Phosphoglycerate kinase and a 92-residue minibinder: problems in interface design

Target, phosphoglycerate kinase from Variovorax sp. (possibly one domain of it): MPLDLVAADVRLWCSPLRRCTALAAAVVERLPRLGPVRIDARLAEMDFGAWEGRPWDAIGRDALDAWTADFADARAGGHGESTRGFMARVGAAWDDWRASGRDAVWVTHAGVMRAVMLLHREIRCPVEASQWPRQSIAFGEWICVGSPVR
Starting binder: EEEEEEEEEEDSLRSAIPVIFLARNLSREAAEELARIIIEVARELIEEEEGGEEKEVNFRIQFDESEGFNILIIQFSASPSSFPRDFFLLFQ

Predicted starting complex, target first:
């Protein structure tokens, strides 16, 4: 086997959003051993409430300042998710992965990606907006988020 | 009308889709090969969604050789003009 995937028991999980399930399905068609596609609602992007679909300059400085001043607990867009709630559900999926002892592929969203960066560093919830990862992964890039111990 | 089309396009493959490898057991070579296959699949899907029109799908692979592998993150977008809304909401 030219690909070492046979020796690694890898499973594919994805957000329920259609763009994620479409990519996940196509990947499993090419690589059936990753399947079946496992849809997990905990991998959905953060719910931004009334801010959904709006450009940043339309949201208003006062609303953004209030949200970042209480970053862990303020609900985005009024009725959306708090960062704490979001981190809790992604953290639960992260904990399940760690307990499984298996490798996984997650087809997901930018907020979940950044949550994983925090969880990897053993940060279960950022207490301030400054702790939120800001590393850009440009179009067509990937990064390795390594562990010093394996 | 236009809002409906924009809402449907928010769910399209033109939006960025991070693919995260949570790898404890995969070798670097296996993770790289899997990443290349996933990139190829994403490129094919974007071309299909565009009605067979060729679109440039750009990618770059980076590794931190000093840290080894636990997590690999790939992000795709079909066009630089198709900014994912999540990036704007989280990183001005």
């Amino acid at each position: 086997m030219p690909l070492d995937l046979v020796a690694a028991d890898v499973r594919l999980w994805c957000s329920p959003l259609r763009r994620c399930t479409a990519l996940a399905a196509a990947v499993v068609e090419r690589l059936p051993r990753l399947g079946p596609v496992r849809i997990d609602a905990r991998l959905a992007e953060m719910d931004f409430g009334a801010w959904e679909g709006r450009p940043w300059d339309a949201i208003g400085r006062d609303a953004l300042d209030a949200w970042t001043a209480d970053f862990a607990d303020a609900r985005a867009g009024g009725h959306g998710e708090s960062t704490r709630g979001f981190m809790a559900r992604v953290g639960a999926a992260w904990d399940d992965w760690r307990a499984s002892g298996r490798d996984a592929v997650w087809v997901t969203h930018a907020g979940v990606m950044r949550a994983v960066m925090l969880l990897h560093r053993e940060i279960r919830c950022p207490v301030e907006a400054s702790q939120w990862p800001r590393q850009s992964i440009a179009f067509g890039e990937w990064i390795c988020v390594g562990s010093p111990v394996r | 009308e236009e809002e409906e089309e924009e809402e449907e396009e928010e769910d399209s493959l033109r939006s960025a889709i991070p693919v995260i490898f949570l790898a404890r057991n995969l070798s670097r070579e296996a993770a790289e090969e899997l990443a290349r296959i996933i990139i190829e699949v994403a490129r094919e899907l974007i071309e299909e969604e565009e009605g067979g029109e060729e679109k440039e799908v750009n990618f770059r692979i980076q590794f931190d050789e000093s840290e080894g592998f636990n997590i690999l993150i790939i992000q795709f977008s079909a066009s630089p003009s198709s900014f994912p809304r999540d990036f704007f909401l989280l990183f001005q």

The structures and outcomes here all come from computer modelling, and no experiment has checked them.

The site on the target is broad and mostly greasy. Its floor is two strands, D103 to V107 and I143 to V145. Beside them lies a helix with L23, A26, V27 and R30, and around the rim stand W94, W97, M113, H120, F139 and W142. Charge is sparse: the arginines R18, R19 and R30, and the acid D103. In the starting model, the binder's strand 1 (I17 to L22) pairs backbone to backbone with the target's W106 and its neighbours, strand 3 (F69 to S77) pairs with I143 and V145, and helix 2 (L34 to L45) lies along the target helix. Each mutant below is compared with the reference, meaning the best design so far.

Mutant 1. Problem: Should I expect P18A/A23Y, two changes in strand 1, to leave binding to the target intact, or change it?
Solution: Change it, for the better, according to the prediction; this mutant becomes the reference. P18 touches the target's T108, H109 and M113. A18 keeps the backbone pairing with T108 but only the H109 side-chain contact. At the strand's other end, A23 only grazes W97 and D103, while Y23 rests firmly against D103. The larger side chain probably helps there, though the two changes were made together and the credit can't be divided.

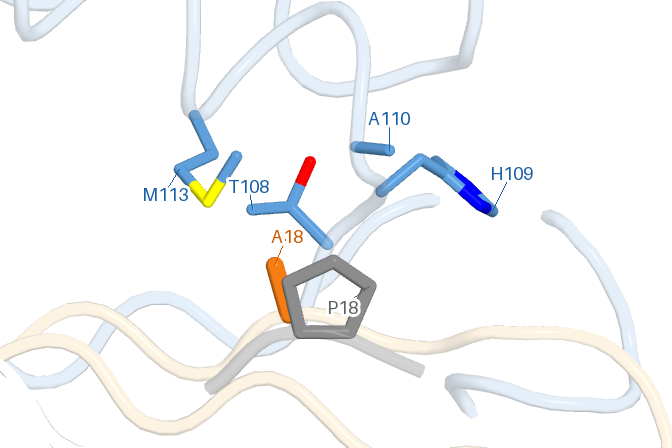
P18A, with the old side chain gray, the new one orange and the target's T108, H109, A110 and M113 blue. Throughout, dashed lines are the polar contacts of just the one model drawn; the text counts only contacts that most of the models share.

Mutant 2. Problem: Is predicted binding gained or reduced with I17F/I20Y, both in the middle of strand 1?
Solution: Reduced, so the reference stays. F17 holds on to the target's L23 and picks up H109, but gives up R19 and C20. Y20 keeps its backbone pairing with W106 and its side chain gains a hydrogen bond to the backbone of M113, yet it loses side-chain contact with W106, T108 and V112. A plausible reading is that tyrosine's polar end suits this greasy patch less well than isoleucine does.

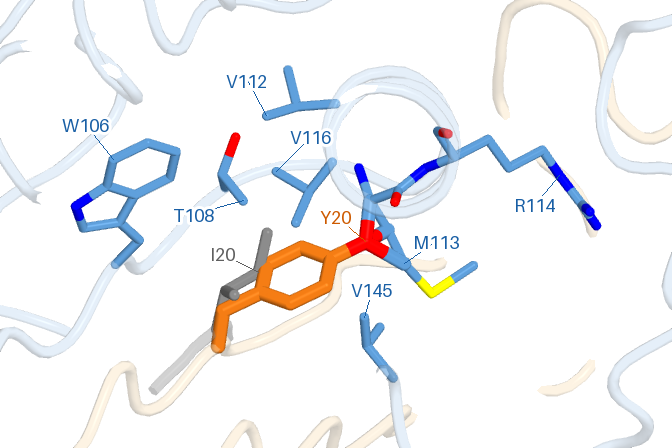
I20Y beside the target's W106, T108, V112, M113, R114, V116 and V145.

Mutant 3. Problem: True or false: F88M/L90V, in helix 3 near the binder's end, makes the binder a weaker binder of the target.
Solution: False; its predicted binding barely shifts, and the reference is kept. Neither F88 nor L90 has a lasting contact in the reference. M88 settles against the target's R134, and V90 against W56, L64 and W67. Elsewhere the salt bridge from the binder's E40 to the target's R30 disappears, which may offset the new contacts.

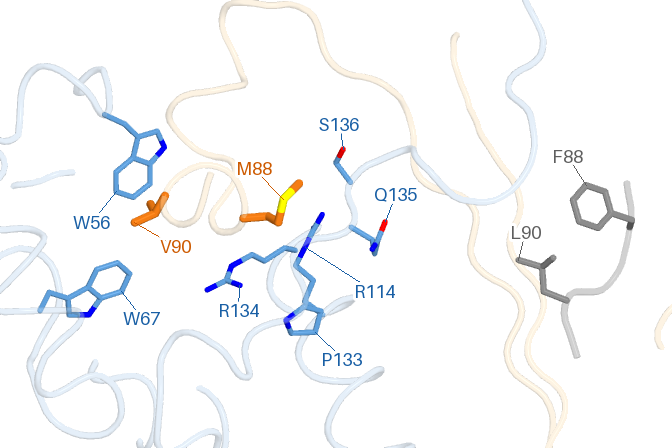
F88M and L90V, with the old binder laid onto the new pose, near the target's W56, W67, R114, P133, R134, Q135 and S136.

Mutant 4. Problem: Identify the impact of L22I/L34F on the predicted binding strength of this binder. The first change is in strand 1, the second in helix 2.
Solution: Predicted binding strength increases, and this mutant is the new reference. I22 keeps its backbone pairing with A104 and its contacts with W94 and W97, but loses W106 and a backbone hydrogen bond to W97. F34 does the opposite: where L34 reaches only the target's L5, it covers L5, L31 and V105. The larger aromatic ring plausibly suits that greasy corner, but the pair was never split.

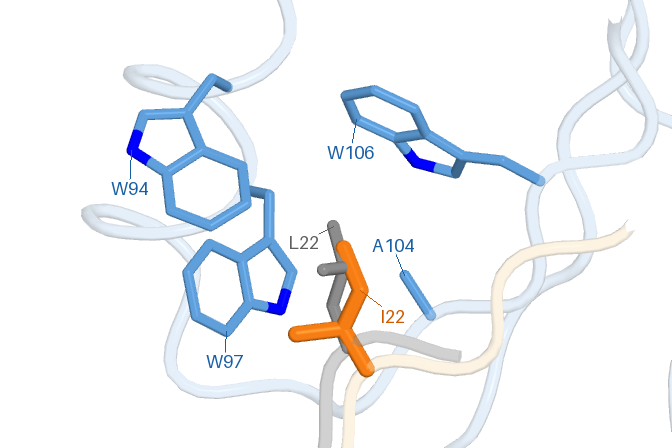
L22I beside the target's W94, W97, A104 and W106.

Mutant 5. Problem: Does Q62A/D64E, in strand 2, bring about stronger predicted binding than that of the reference?
Solution: No; predicted binding matches the reference, which is retained. Q62 leans on the target's V145, whereas A62 meets F139 and W142. D64 hydrogen-bonds to H120; E64 touches H120 and F139 instead, and its side chain bonds to the backbone of G140. The acid survives in a longer form, which may be why little is lost.

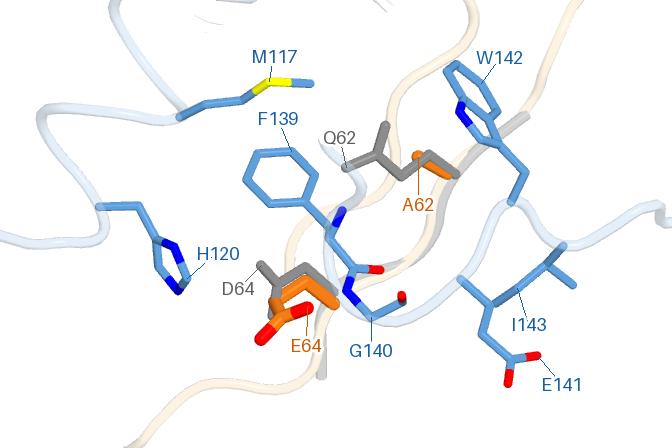
Q62A and D64E near the target's M117, H120, F139, G140, E141, W142 and I143.

Mutant 6. Problem: Should I expect S27N/Q62G to leave binding intact, or change it? S27 sits in the loop after strand 1, Q62 in strand 2.
Solution: Change it, much for the worse by prediction; the reference stands. S27 only grazes the target's D4, and N27 touches nothing lasting. G62 gives up V145. Further off, L26 and F34 let go of L5 and V105 respectively. Since Q62A came through in mutant 5, losing the glutamine side chain is unlikely to be the whole story; glycine's flexibility in a strand may contribute, as may S27N.

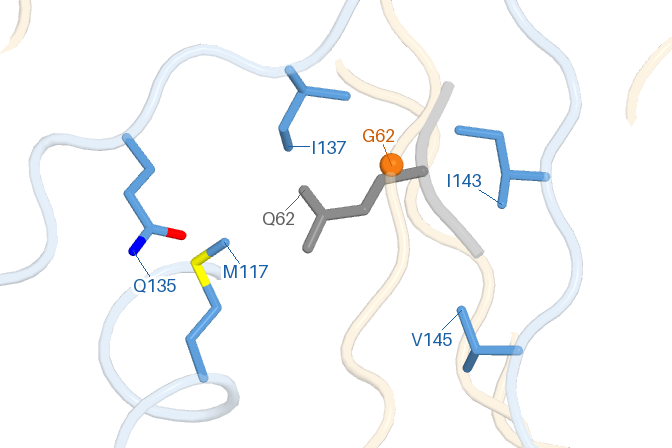
Q62G beside the target's M117, Q135, I137, I143 and V145.

Mutant 7. Problem: Is predicted binding gained or reduced with E10Y/I22L? E10 lies in helix 1, I22 in strand 1.
Solution: Reduced, and by a wide margin, so the reference is unchanged. The model can't place this mutant on the target with any certainty, which leaves no new contacts to read. In the reference, E10 has no lasting contact, while I22 touches W94 and W97 and pairs with A104. Leucine at 22 is what the starting design carries, and that design could be placed, so the contacts don't explain the collapse.

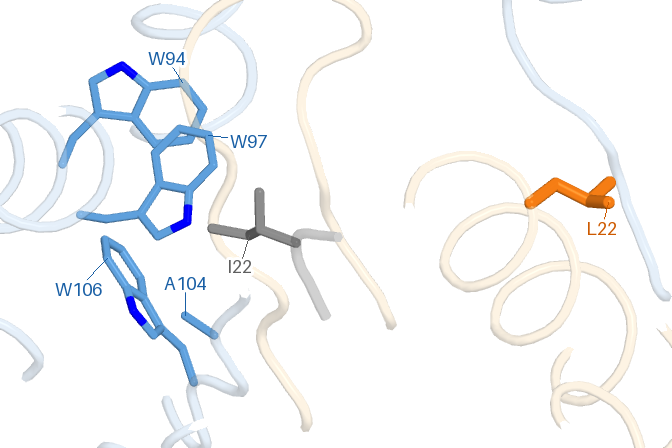
I22L, laid onto the earlier design's pose, near the target's W94, W97, A104 and W106.

Mutant 8. Problem: True or false: L45F/F63W makes the binder a weaker binder of the target. L45 is near the end of helix 2, F63 in strand 2.
Solution: True; it is predicted to become far weaker, and the reference holds. F45 keeps the contacts of L45 with the target's A22 and L23. The losses are at 63: F63 touches W142 and pairs through its backbone with I143 and V145, while W63 keeps none of this. Tryptophan may simply be too large for the space, though L45F was not tested apart from it.

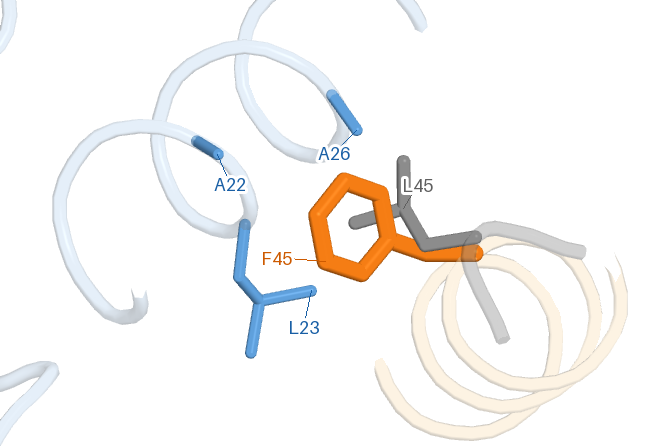
L45F beside the target's A22, L23 and A26.

Mutant 9. Problem: Identify the impact of N25P/F87L on predicted binding strength. N25 is in the loop after strand 1, F87 in helix 3.
Solution: Predicted binding strength falls sharply; the reference remains. Neither N25 nor P25 has a lasting contact, and L87 even gains the target's F48 and W56. The damage shows elsewhere, where F59 and F63 lose backbone pairings with G140 and V145. Proline's rigid backbone could disturb the loop, but this is an inference.

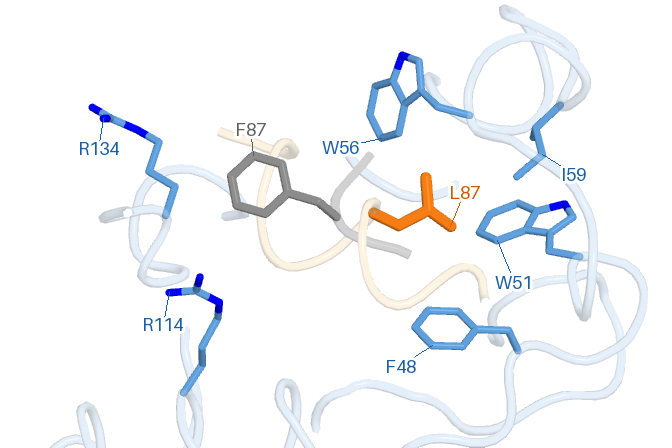
F87L near the target's F48, W51, W56, I59, R114 and R134.

Mutant 10. Problem: Does E65I/F69M bring about stronger predicted binding than that of the reference? E65 ends strand 2 and F69 begins strand 3.
Solution: No, binding is predicted to weaken, and the reference is kept. E65 touches the target's C144 and hydrogen-bonds to S147. I65 loses both and gains a backbone pairing with V145. M69 keeps everything F69 has: W94, W97 and H120. Isoleucine's side chain cannot make a hydrogen bond to S147, which probably counts against it.

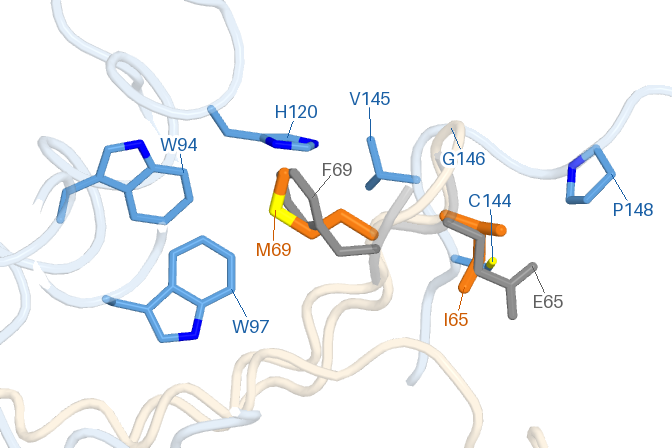
E65I and F69M beside the target's W94, W97, H120, C144, V145, G146 and P148.

Mutant 11. Problem: Should I expect E8I/F59L to leave binding intact, or change it? E8 is in helix 1, F59 in strand 2.
Solution: Change it, for the worse, the model suggests; the reference is not replaced. I8 merely grazes the target's G53, where E8 has no lasting contact. F59 pairs with G140 and rests on it, but L59 only brushes W142. The binder's E32, A35 and F63 also come away from W142. Leucine's smaller side chain may hold this edge less well.

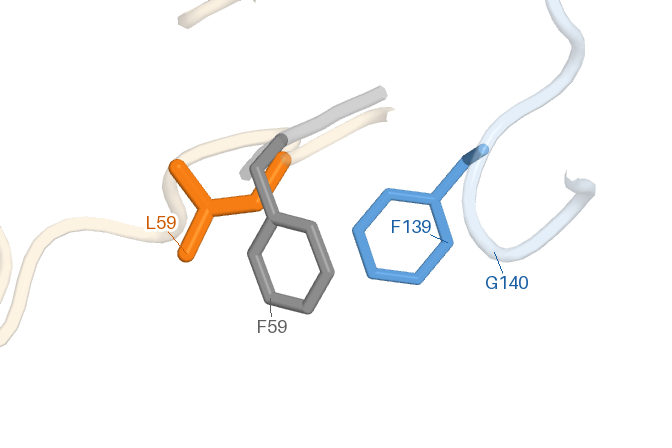
F59L near the target's F139 and G140.

Mutant 12. Problem: Is predicted binding gained or reduced with A18T/I20M, in strand 1?
Solution: Reduced, so the reference stays put. Locally this is hard to see. T18 keeps the backbone pairing with T108, adds M113, and its side chain bonds to the backbone of A110. M20 keeps every contact of I20. The losses lie further away: L26 from L5, F34 from V105, and F59 from its pairing with G140. The contacts at the changed positions don't explain the result.

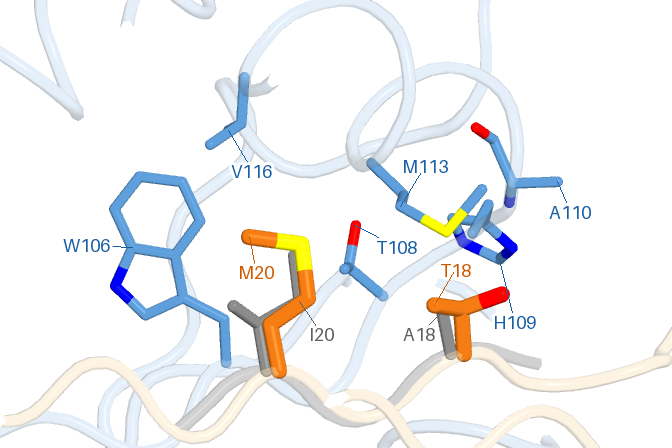
A18T and I20M beside the target's W106, T108, H109, A110, M113 and V116.

Mutant 13. Problem: True or false: F59I/I61E, both in strand 2, makes the binder a weaker binder of the target.
Solution: True, it is predicted to become weaker, and the reference stands. I59 loses the pairing and contact with the target's G140, and E61 loses the contact I61 makes with W142. A charged side chain is probably a poor substitute for a greasy one against tryptophan. F34 also comes off V105, so the harm is not confined to one spot.

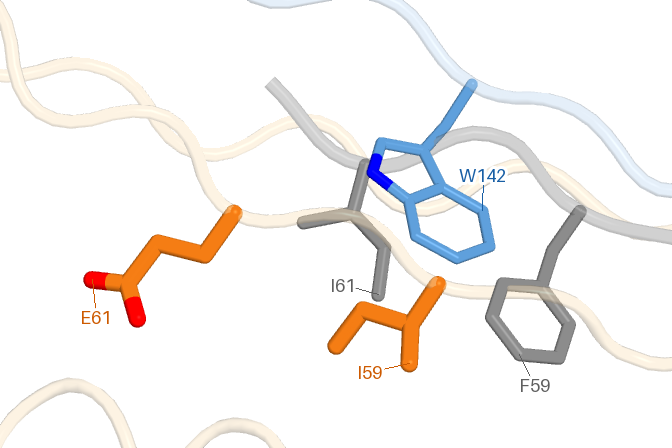
I61E and F59I, with the old binder laid onto the new pose, near the target's W142.

Mutant 14. Problem: Identify the impact of N58E/D64E, in strand 2, on predicted binding strength.
Solution: Predicted binding strength is unaffected, and the reference carries on. N58 leans on the target's F139, while E58 touches nothing lasting. E64 keeps the hydrogen bond of D64 to H120 and adds side-chain contact with it. Keeping the acid near that histidine is a likely reason the change at 64 is tolerated, as in mutant 5.

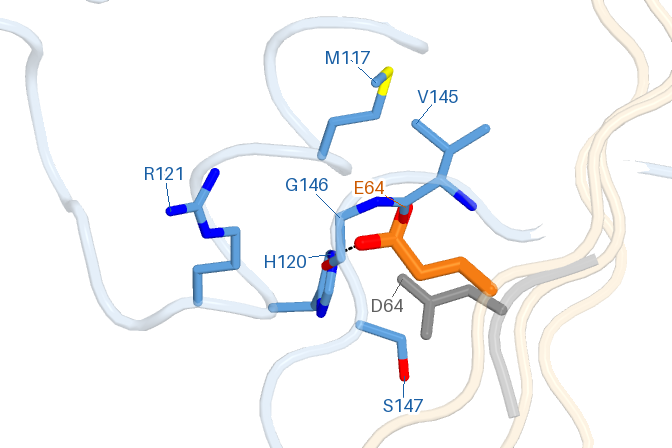
D64E beside the target's M117, H120, R121, V145, G146 and S147.

Mutant 15. Problem: Does N58R/F69V bring about stronger predicted binding than that of the reference? N58 is in strand 2, F69 in strand 3.
Solution: No; the two are predicted to bind about equally, and the reference is retained. R58 trades the target's F139 for W142. V69 gives up W94 but keeps W97 and H120, and its backbone gains a hydrogen bond to H120. Valine is smaller than phenylalanine but still greasy, which may be enough here.

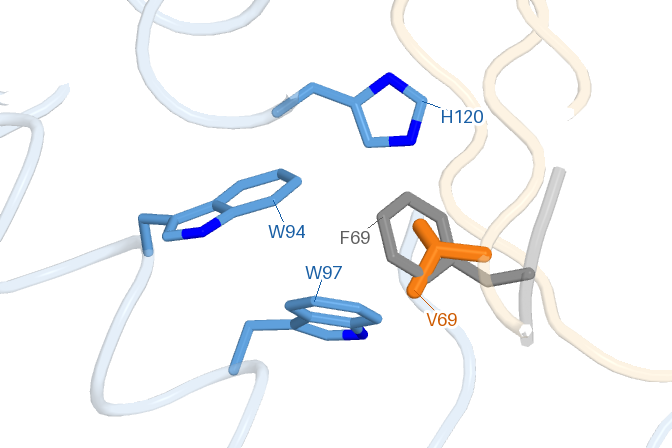
F69V near the target's W94, W97 and H120.

Mutant 16. Problem: Should I expect L13E/V19F to leave binding intact, or change it? L13 is in the loop before strand 1, V19 within the strand.
Solution: Change it, heavily for the worse in the prediction, so the reference remains. F19 gains the target's L23, V27, V105 and V107, which V19 at most grazes. E13, however, drops the contact between L13 and L23, and S15, L26 and E32 lose R19, L5 and W142. A charged group is a poor partner for a leucine, which may be part of the cause.

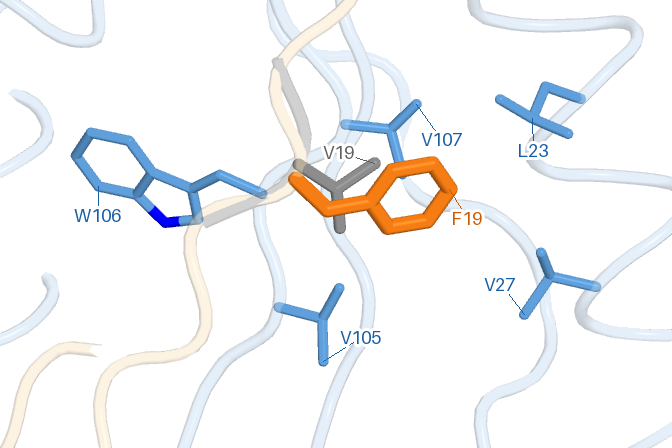
V19F beside the target's L23, V27, V105, W106 and V107.

Mutant 17. Problem: Is predicted binding gained or reduced with F21V/I71K? F21 is in strand 1, I71 in strand 3.
Solution: Reduced, and severely; the reference is untouched. F21 covers the target's L5 and V105, while V21 only grazes A104 and V105. I71 sits on W94 and H120, while K71 loses W94 and merely brushes H120. Both changes remove greasy contact from a greasy surface, the likely problem, though their shares can't be separated.

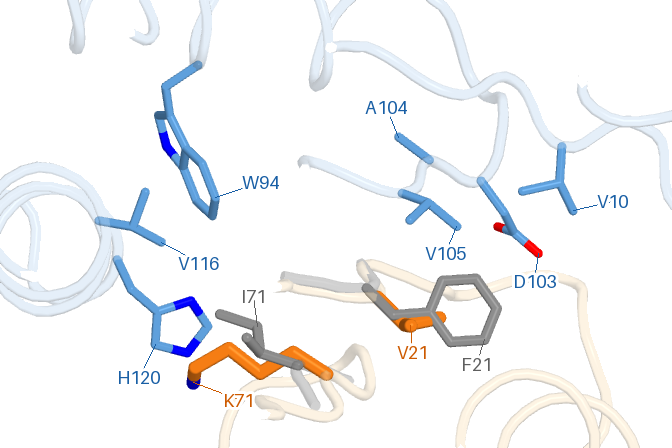
I71K and F21V near the target's V10, W94, D103, A104, V105, V116 and H120.

Mutant 18. Problem: True or false: V41P/E65Y makes the binder a weaker binder of the target. V41 is in the middle of helix 2, E65 at the end of strand 2.
Solution: True, it is predicted to become much weaker, and the reference is kept. V41 touches the target's A26, V27 and R30, but P41 keeps only R30. The salt bridges from E40 and E44 to R30 vanish too. Y65 swaps C144 and the hydrogen bond to S147 for contact with S147, V149 and R150. Proline disrupts helices, which plausibly accounts for part of the loss.

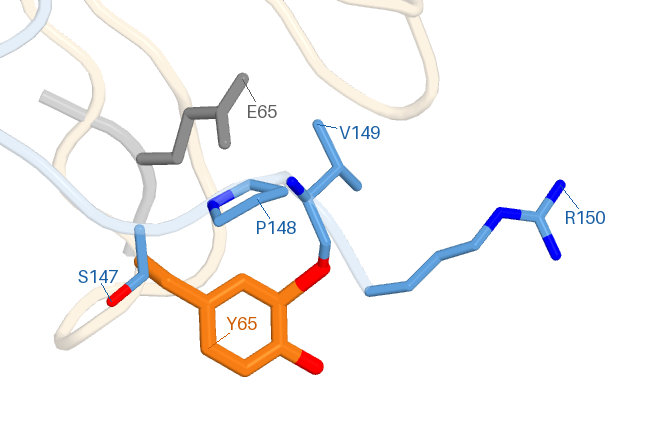
E65Y, with the old binder laid onto the new pose, beside the target's S147, P148, V149 and R150.

The best design overall is mutant 4, which carries P18A/A23Y/L22I/L34F and is predicted to bind more strongly than the start.
Final binder: EEEEEEEEEEDSLRSAIAVIFIYRNLSREAAEEFARIIIEVARELIEEEEGGEEKEVNFRIQFDESEGFNILIIQFSASPSSFPRDFFLLFQ

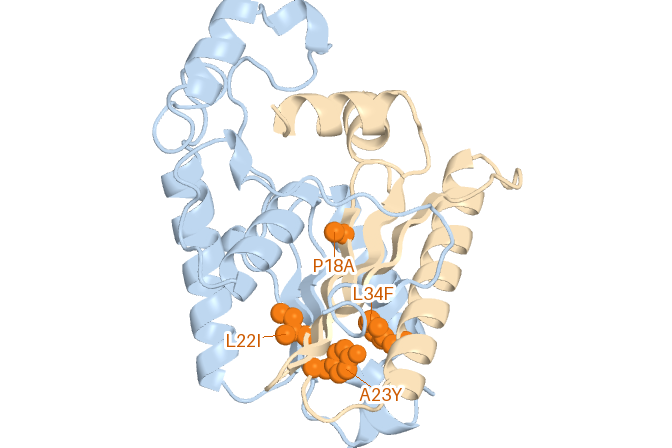
The whole final complex, with the target pale blue, the binder pale orange and the side chains that differ from the start shown as orange spheres.

What does this target want from a binder? The predictions favor a greasy, well-paired core. In strand 1, isoleucine at 20 and phenylalanine at 21 look worth keeping against W106, M113, L5 and V105, since every mutant that altered them fared worse. Isoleucine at 22 and tyrosine at 23 belong to the best design, but neither was tested alone. In helix 2, phenylalanine at 34 faces L5, L31 and V105, and valine at 41 faces A26 and V27, with E40 and E44 beside them to meet R30.

In strand 2, phenylalanine at 59 is favored next to G140, as both replacements came with losses, and phenylalanine at 63 seems to matter for W142 and the pairing with I143 and V145. An acid at 64 suits H120, whether aspartate or glutamate. Glutamate at 65 looks better than isoleucine or tyrosine near C144 and S147. In strand 3, position 71 wants a greasy side chain against W94 and H120. Position 69 accepts valine, while methionine there was seen only alongside E65I.

Some places are forgiving: 58 takes glutamate or arginine, 62 takes alanine, and 88 and 90 take smaller greasy residues. The things to avoid are charge facing L23, W94 or W142, proline in helix 2 or the loop at 25, and glycine at 62. Most of these warnings come from paired changes, so they are best held as leanings.